An acidic protein surface with exposed hydrophobic side chains poses a double problem: a binder has to cover the greasy parts without stranding the nearby charges away from water or a partner. The target here, a probable acyl carrier protein, offers such a site. Leucines, alanines and glycines lie along its helices, bordered by carboxylates and the occasional arginine or lysine.

The target sequence: MTDQQLDYQVTVEELSALMKRTAGVHVDPVTLRQQADDGFDTFGLDSLGLLGIVAELEKRYGLGLPEQAERCKTPADFLALVNGALKTGV

The starting design, an 87-residue minibinder: SLSPAELAERLIQGLLRSLDEVLEKFIEKYGKNKKVEKRLKQAYKRAIKENLDDVRSEEDVRRAADELYEELERVVEEELAEQAANQ

Modelled complex:
């Protein structure tokens, strides 16, 4: 139990919007949630597109994200890694 | 006709495409050196952070891409100089 929780959390909705904005990849949030264990490549997102999403998130949240974030294979792994980093600030 | 938001989205897409092209050229040539690759990617992320909300024209896209290219050249030049000094 913690007395305070940070408000920083990347949602499936936010990721869907970033994939559209940075890579032109159109996957609605419902589909993305249902297929979160599928590889980013099945949606048409490549590693540079993912790096661009990382850059936008770093700007939005004011934090550096781990290098591993740009190499995540699936949305589920990406969200878990990024949200873990946002909670710890490291 | 496109709304102002749709025009901004197209410029942002063009910016990201142009910056990607620049980074890919340097990664292809120098990316096997992990220290160089890391620095190239950091410069790329800075370029996105500096330009994403400020791009208003095709000229802005071209300027941002030129600036990234110059920064990546400096990164490579600095790394090559450091390696020569450490021989």
């Amino acid at each position: 139990m913690t007395d305070q929780q940070l408000d920083y959390q990347v949602t499936v909705e936010e990721l869907s919007a970033l994939m559209k904005r940075t890579a032109g990849v159109h996957v609605d949030p419902v589909t993305l949630r249902q297929q979160a264990d599928d590889g980013f490549d099945t949606f048409g997102l490549d590693s540079l597109g993912l790096l661009g999403i990382v850059a936008e998130l770093e700007k939005r949240y004011g934090l550096g994200l781990p290098e591993q974030a740009e190499r995540c294979k699936t949305p589920a792994d990406f969200l878990a890694l990024v949200n873990g980093a946002l909670k710890t600030g490291v | 006709s496109l709304s102002p938001a749709e025009l901004a989205e197209r410029l942002i897409q063009g910016l990201l495409r142009s910056l990607d092209e620049v980074l890919e050229k340097f990664i292809e040539k120098y990316g096997k050196n992990k220290k160089v690759e890391k620095r190239l990617k950091q410069a790329y992320k800075r370029a996105i952070k500096e330009n994403l909300d400020d791009v208003r024209s095709e000229e802005d896209v071209r300027r941002a891409a030129d600036e990234l290219y110059e920064e990546l050249e400096r990164v490579v030049e600095e790394e090559l100089a450091e390696q020569a000094a450490n021989q």

All the structures and binding changes described here come from computation, and none has been observed in an experiment.

The binder meets the target with two helices. Its first helix runs past target residues R21, T22 and L48. Its second covers target L51 and A55 and extends lysines toward target E58, E67 and E70. Each mutant is made from, and compared with, the best design so far, called the parent sequence.

## Mutant 1: K45→R

According to the structural model, K45→R greatly decreases binding to the target. In the parent sequence, K45 on the second helix lies against target L51 and A55 and forms a salt bridge with target E58. With arginine, the model finds no reliable arrangement for the complex. The charge is unchanged, so the broad guanidinium group may simply fit poorly where the slimmer lysine lies.

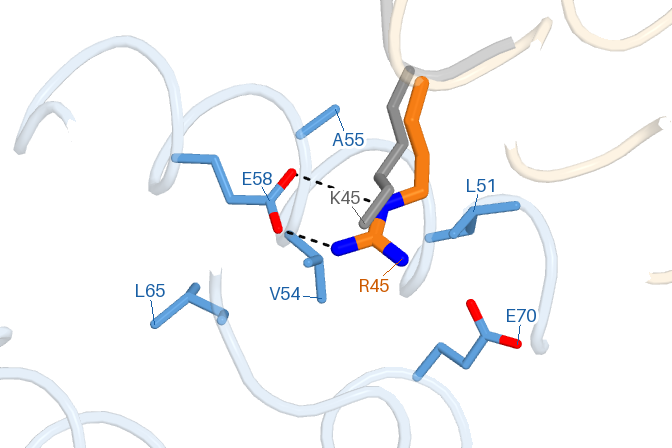
The K45→R replacement, with the old side chain in gray, the new one in orange and target residues, including L51, A55 and E58, in blue. The close-ups each come from a single predicted structure, whose polar contacts are dashed; a bond that most other predictions lack is treated as absent in the text.

## Mutant 2: L52→Y

The binder carrying L52→Y is predicted to underperform the parent sequence. Binder L52, on the second helix, rests against target R21 and E56. Tyrosine keeps the E56 contact, reaches target T22 and hydrogen bonds to R21. These contacts look favorable and do not explain the decline, though the larger ring may be awkward to accommodate.

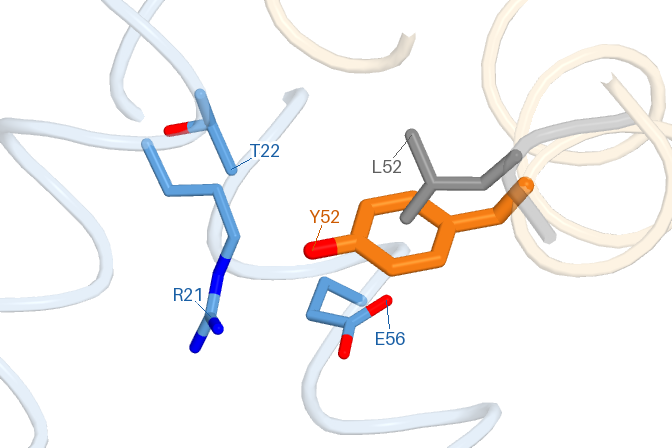
Binder L52→Y beside target R21, T22 and E56.

## Mutant 3: L52→Q

Set against the parent sequence, the L52→Q mutant is expected to bind more weakly. Glutamine only grazes target R21, T22 and E56, whereas leucine sits snugly against R21 and E56. Charged residues have hydrocarbon stems, and a nonpolar side chain plausibly covers those better than an amide does.

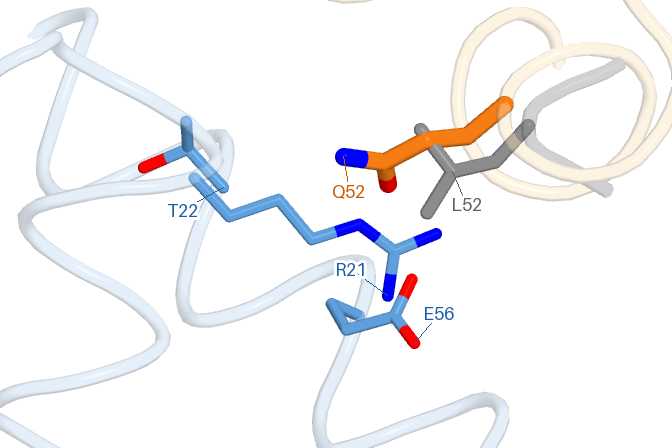
Binder L52→Q with target R21, T22 and E56.

## Mutant 4: K45→Y

Introduce K45→Y and you get a steep decline in predicted binding. Tyrosine cannot reproduce the lysine's salt bridge to target E58, and the mutant has no dependable docked structure. Together with the arginine result, this suggests that the space over target L51 and A55 suits a narrow, flexible chain with a positive tip. The starting design remains the parent sequence.

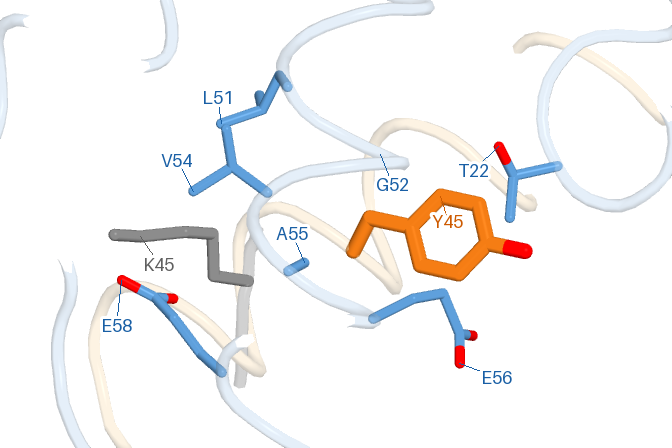
Binder K45→Y among target residues including L51, A55 and E58.

## Mutant 5: Q13→L

The Q13→L replacement helps binding in the model. On the binder's first helix, Q13 donates a hydrogen bond to the backbone of target R21. Leucine gives that up and only brushes target K20, R21, A23 and G24, so the contacts offer no clear reason for the gain. An exposed hydrogen bond may be worth little when water can do the same job. This mutant becomes the parent sequence.

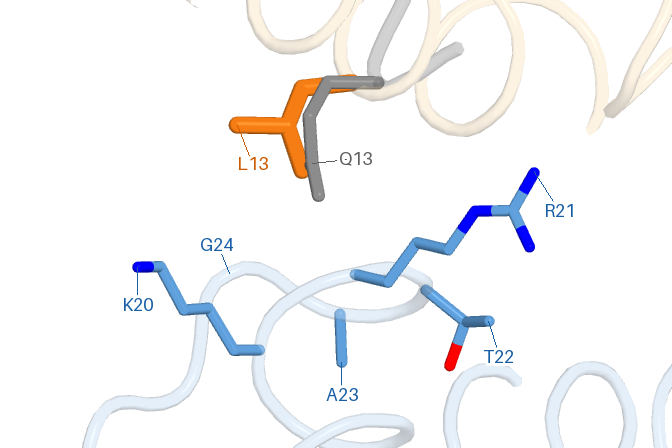
Binder Q13→L next to the target stretch from K20 to G24.

## Mutant 6: L52→K

With L52→K, computed binding weakens sharply. Binder L52 leans on target R21 in the parent sequence, and the lysine mutant cannot be placed on the target with any certainty. Repulsion from that arginine is a reasonable guess. Since tyrosine and glutamine also fall short, the position seems to prefer a compact, nonpolar side chain.

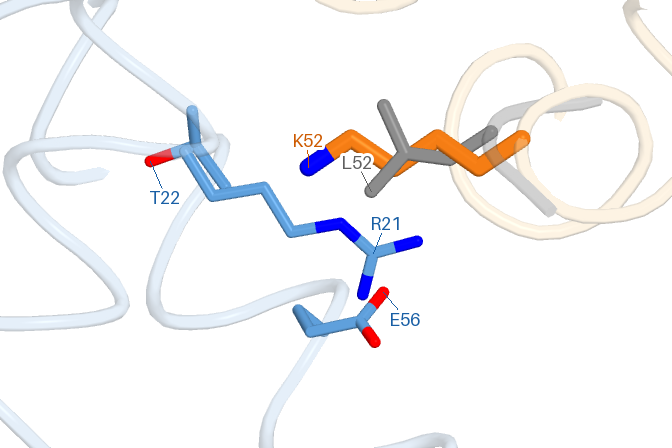
Binder L52→K, laid onto the parent's pose, near target R21, T22 and E56.

## Mutant 7: L13→F

The model indicates that L13→F decreases binding. Phenylalanine settles against target A23, which leucine contacts only lightly. Elsewhere, binder L23 gains contact with target L48 and binder D53 moves away from target E56, but binder E24 draws near the similarly negative target D46. That repulsion might contribute, although the changes are too mixed to settle the cause. L13 stays.

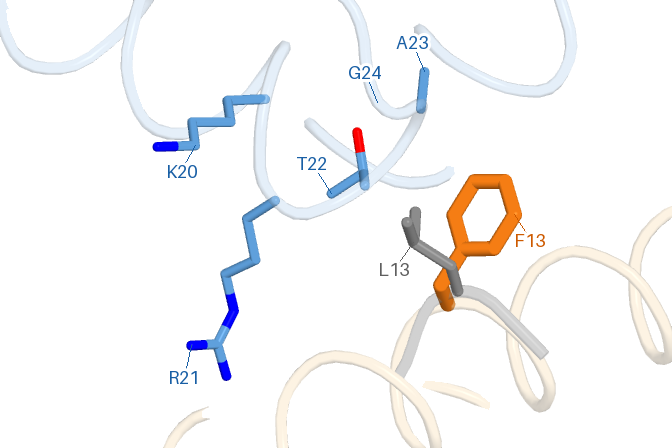
Binder L13→F alongside target K20, R21, T22, A23 and G24.

## Mutant 8: D20→R

Carrying D20→R, the binder outperforms the parent sequence in predicted binding. Binder D20, on the first helix, touches target L48, which puts a negative charge in the neighborhood of target D46. Arginine preserves the L48 contact and forms a salt bridge with D46, a likely source of the gain. Farther off, binder D53 comes to rest against target K59 and away from target E56. R20 joins L13 in the new parent sequence.

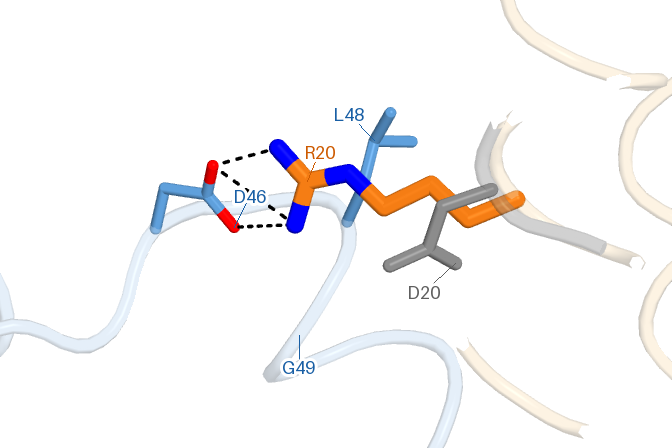
Binder D20→R with target D46, L48 and G49.

## Mutant 9: R20→L

Compared with the parent sequence, the R20→L mutant is predicted to bind far more weakly. Leucine still lies against target L48, but the salt bridge to target D46 is gone. Hydrophobic contact alone appears insufficient beside this acidic loop, and R20 is retained.

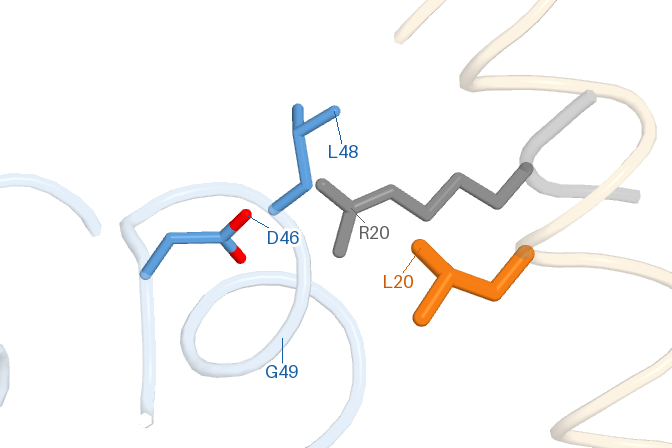
Binder R20→L facing target D46, L48 and G49.

## Mutant 10: L23→H and I48→T

Introduce L23→H and I48→T together and the result is a large drop in modelled binding. On the first helix, H23 makes fuller contact with target L48 than leucine does. On the second, T48 touches target A55, as isoleucine does.

The surroundings also rearrange: binder Y44 shifts from target L51 to target L48, and target E70 trades binder K41 for K45 as its partner. Both replacements put polar groups against nonpolar surface, which could be costly, but neither can be blamed individually. Neither is kept.

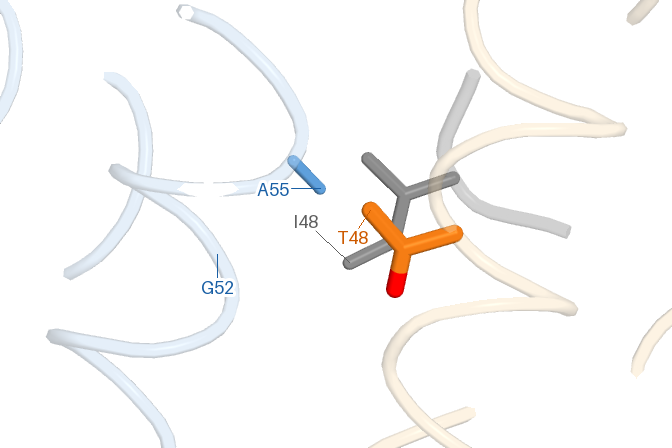
Binder I48→T beside target G52 and A55.

## Mutant 11: L13→E

The L13→E replacement is predicted to help binding. In the current parent sequence, L13 rests on target A23 and G24. Glutamate lies along target R21 instead, while binder E9 gains a salt bridge with that arginine and binder L16 also closes against it.

There are losses too: binder R20 and E24 leave target L48, and binder K41 loses its salt bridge to target E70. Giving target R21 a closer, more acidic environment apparently outweighs them. E13 is carried forward with R20.

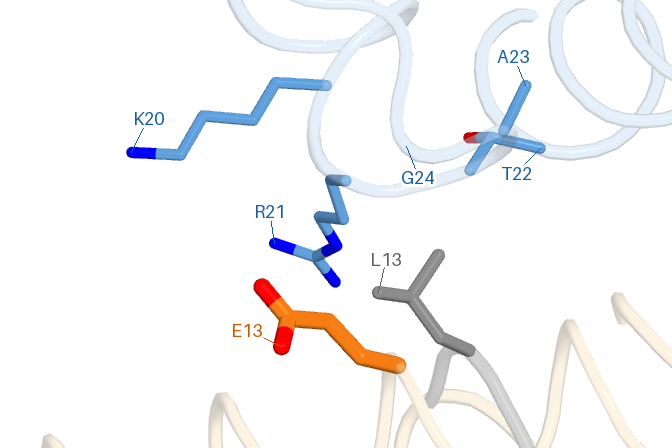
Binder L13→E near target residues K20 through G24.

## Mutant 12: Y44→F

With Y44→F, predicted binding holds about steady. Either ring, projecting from the binder's second helix, covers target L51, so the hydroxyl seems dispensable. Binder E24 regains its contact with target L48 and binder K41 its salt bridge with target E70, without evident benefit. The parent sequence keeps Y44.

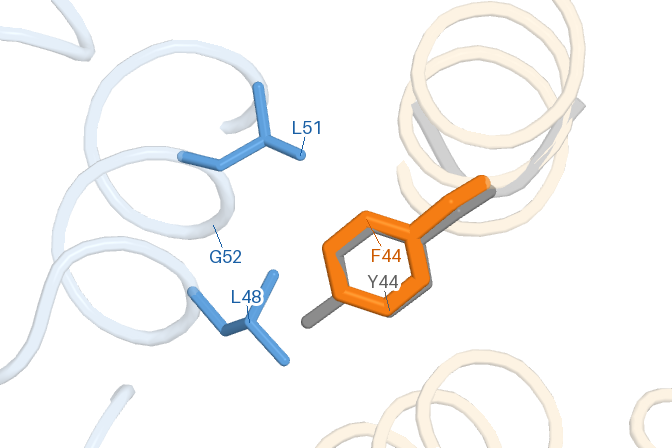
Binder Y44→F with target L48, L51 and G52.

## Mutant 13: E24→R and Y44→F

According to the structural model, combining E24→R with Y44→F increases binding. Binder E24, on the first helix, holds a negative charge close to target D46. Arginine turns that repulsion into a salt bridge and also lies against target L48. Binder R20 gives up D46, hydrogen bonds to the backbone of target T22 and, along with binder L23, gains contact with target L48. Binder F44 covers target L51 and G52.

Because Y44→F alone makes little difference, the charge reversal probably supplies the gain, though the two could cooperate. Both replacements enter the parent sequence.

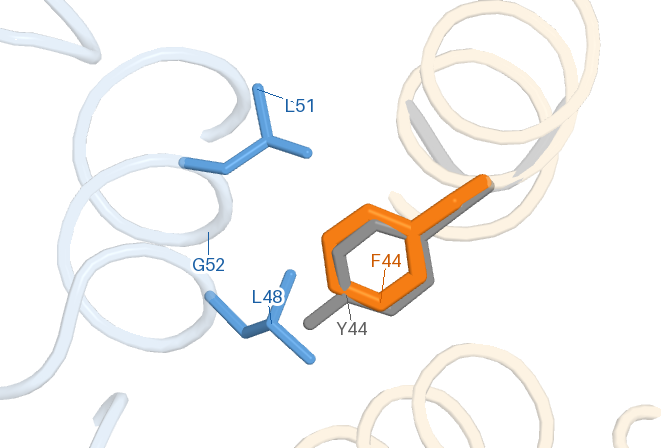
The Y44→F replacement of the double mutant, with target L48, L51 and G52.

## Mutant 14: R24→I

The binder bearing R24→I is expected to fall short of the parent sequence in binding. Isoleucine maintains contact with target L48 but cannot pair with target D46. As at binder position 20, arginine's advantage seems to be that it offers both a hydrocarbon stem for the leucine and a charged end for a polar partner. R24 stays.

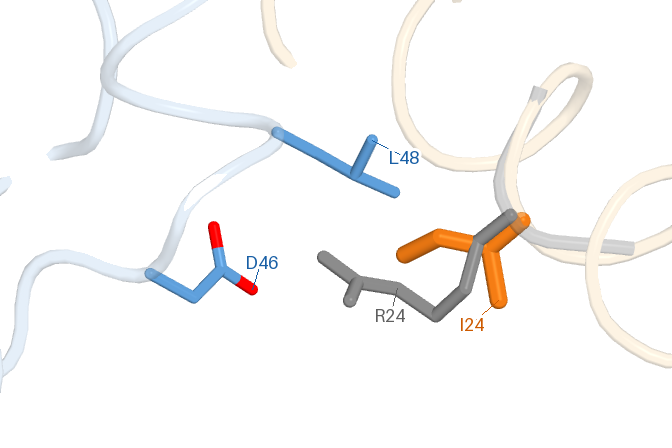
Binder R24→I next to target D46 and L48.

## Mutant 15: F44→K

Next to the parent sequence, the F44→K mutant binds much more weakly in the prediction. Binder F44 lies over target L51 and G52, where glycine's lack of a side chain leaves room for a ring. The lysine mutant yields no trustworthy complex to inspect. With tyrosine and phenylalanine both tolerated, the likely problem is exchanging a broad aromatic face for a charge on a nonpolar patch.

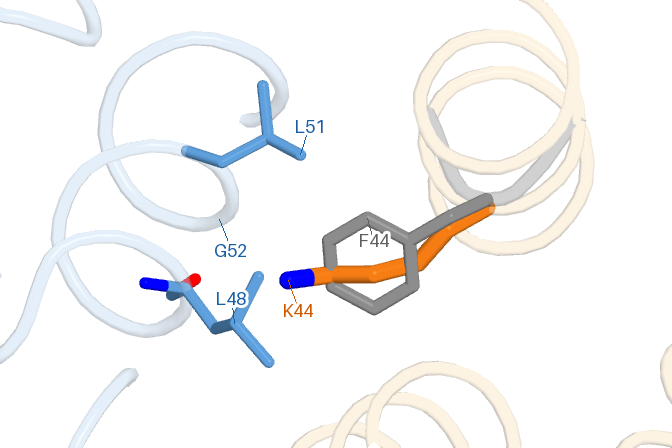
Binder F44→K, superimposed on the parent's pose, with target L48, L51 and G52.

## Mutant 16: L16→F

Introduce L16→F and there is no real shift in computed binding. Leucine, on the binder's first helix, contacts target R21 and T22. Phenylalanine keeps T22 and exchanges R21 for target G52 and E56. The trade appears roughly even, and the parent sequence retains L16.

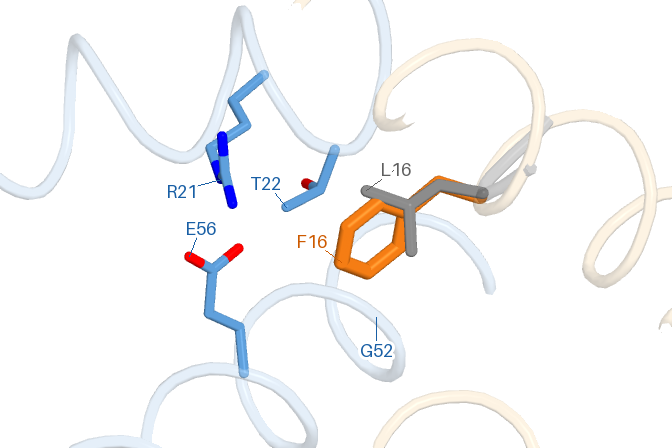
Binder L16→F among target R21, T22, G52 and E56.

## Mutant 17: R20→S

The R20→S replacement hurts predicted binding. Binder R20 now hydrogen bonds to the backbone of target T22 and lies across target A23 and L48, whereas serine scarcely reaches L48. Even without its earlier salt bridge, arginine seems to contribute through its length and hydrogen bonding, and it is kept.

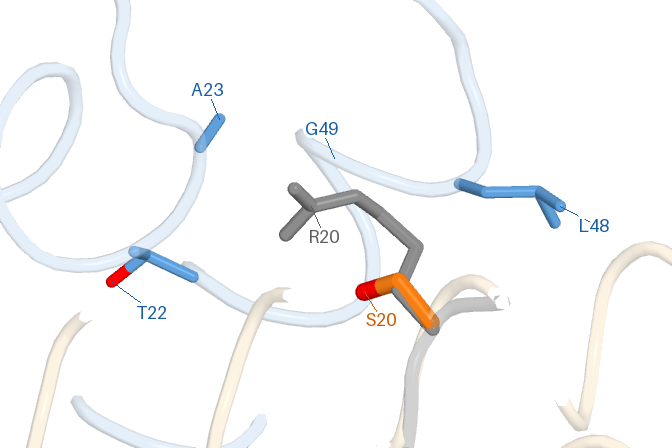
Binder R20→S with target T22, A23, L48 and G49.

## What this target wants

The best design overall is mutant 13, which is predicted to bind far better than the starting design and has a confidently modelled interface. Relative to the start, it carries Q13→E, D20→R, E24→R and Y44→F.

Its sequence: SLSPAELAERLIEGLLRSLREVLRKFIEKYGKNKKVEKRLKQAFKRAIKENLDDVRSEEDVRRAADELYEELERVVEEELAEQAANQ

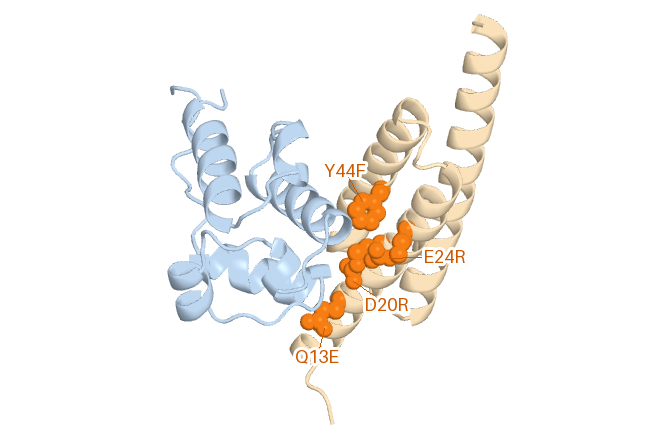
The whole final complex, with the target in pale blue, the binder in pale orange and the side chains that differ from the start as orange spheres.

On the binder's first helix, the predictions favor matching the target's local charge. E9 and E13 belong near target R21, with leucine or phenylalanine at binder position 16 alongside. Arginines at binder positions 20 and 24 cover target L48 while engaging the target's T22 backbone and D46. Acidic or purely hydrophobic side chains fare worse at both positions, as does serine at 20.

On the second helix, they favor an aromatic ring at 44 over target L51, lysine at 45 reaching target E58, and leucine at 52 against target E56. Binder K38, K41, K49 and D53 form salt bridges with target E67, E70, E58 and K59 respectively, though no mutant tests their importance. Binder L23 and I48 are best left nonpolar, on the evidence of replacing them together. The predictions argue strongly against lysine at binder positions 44 or 52, and against a bulkier residue at 45, even an arginine that preserves the charge.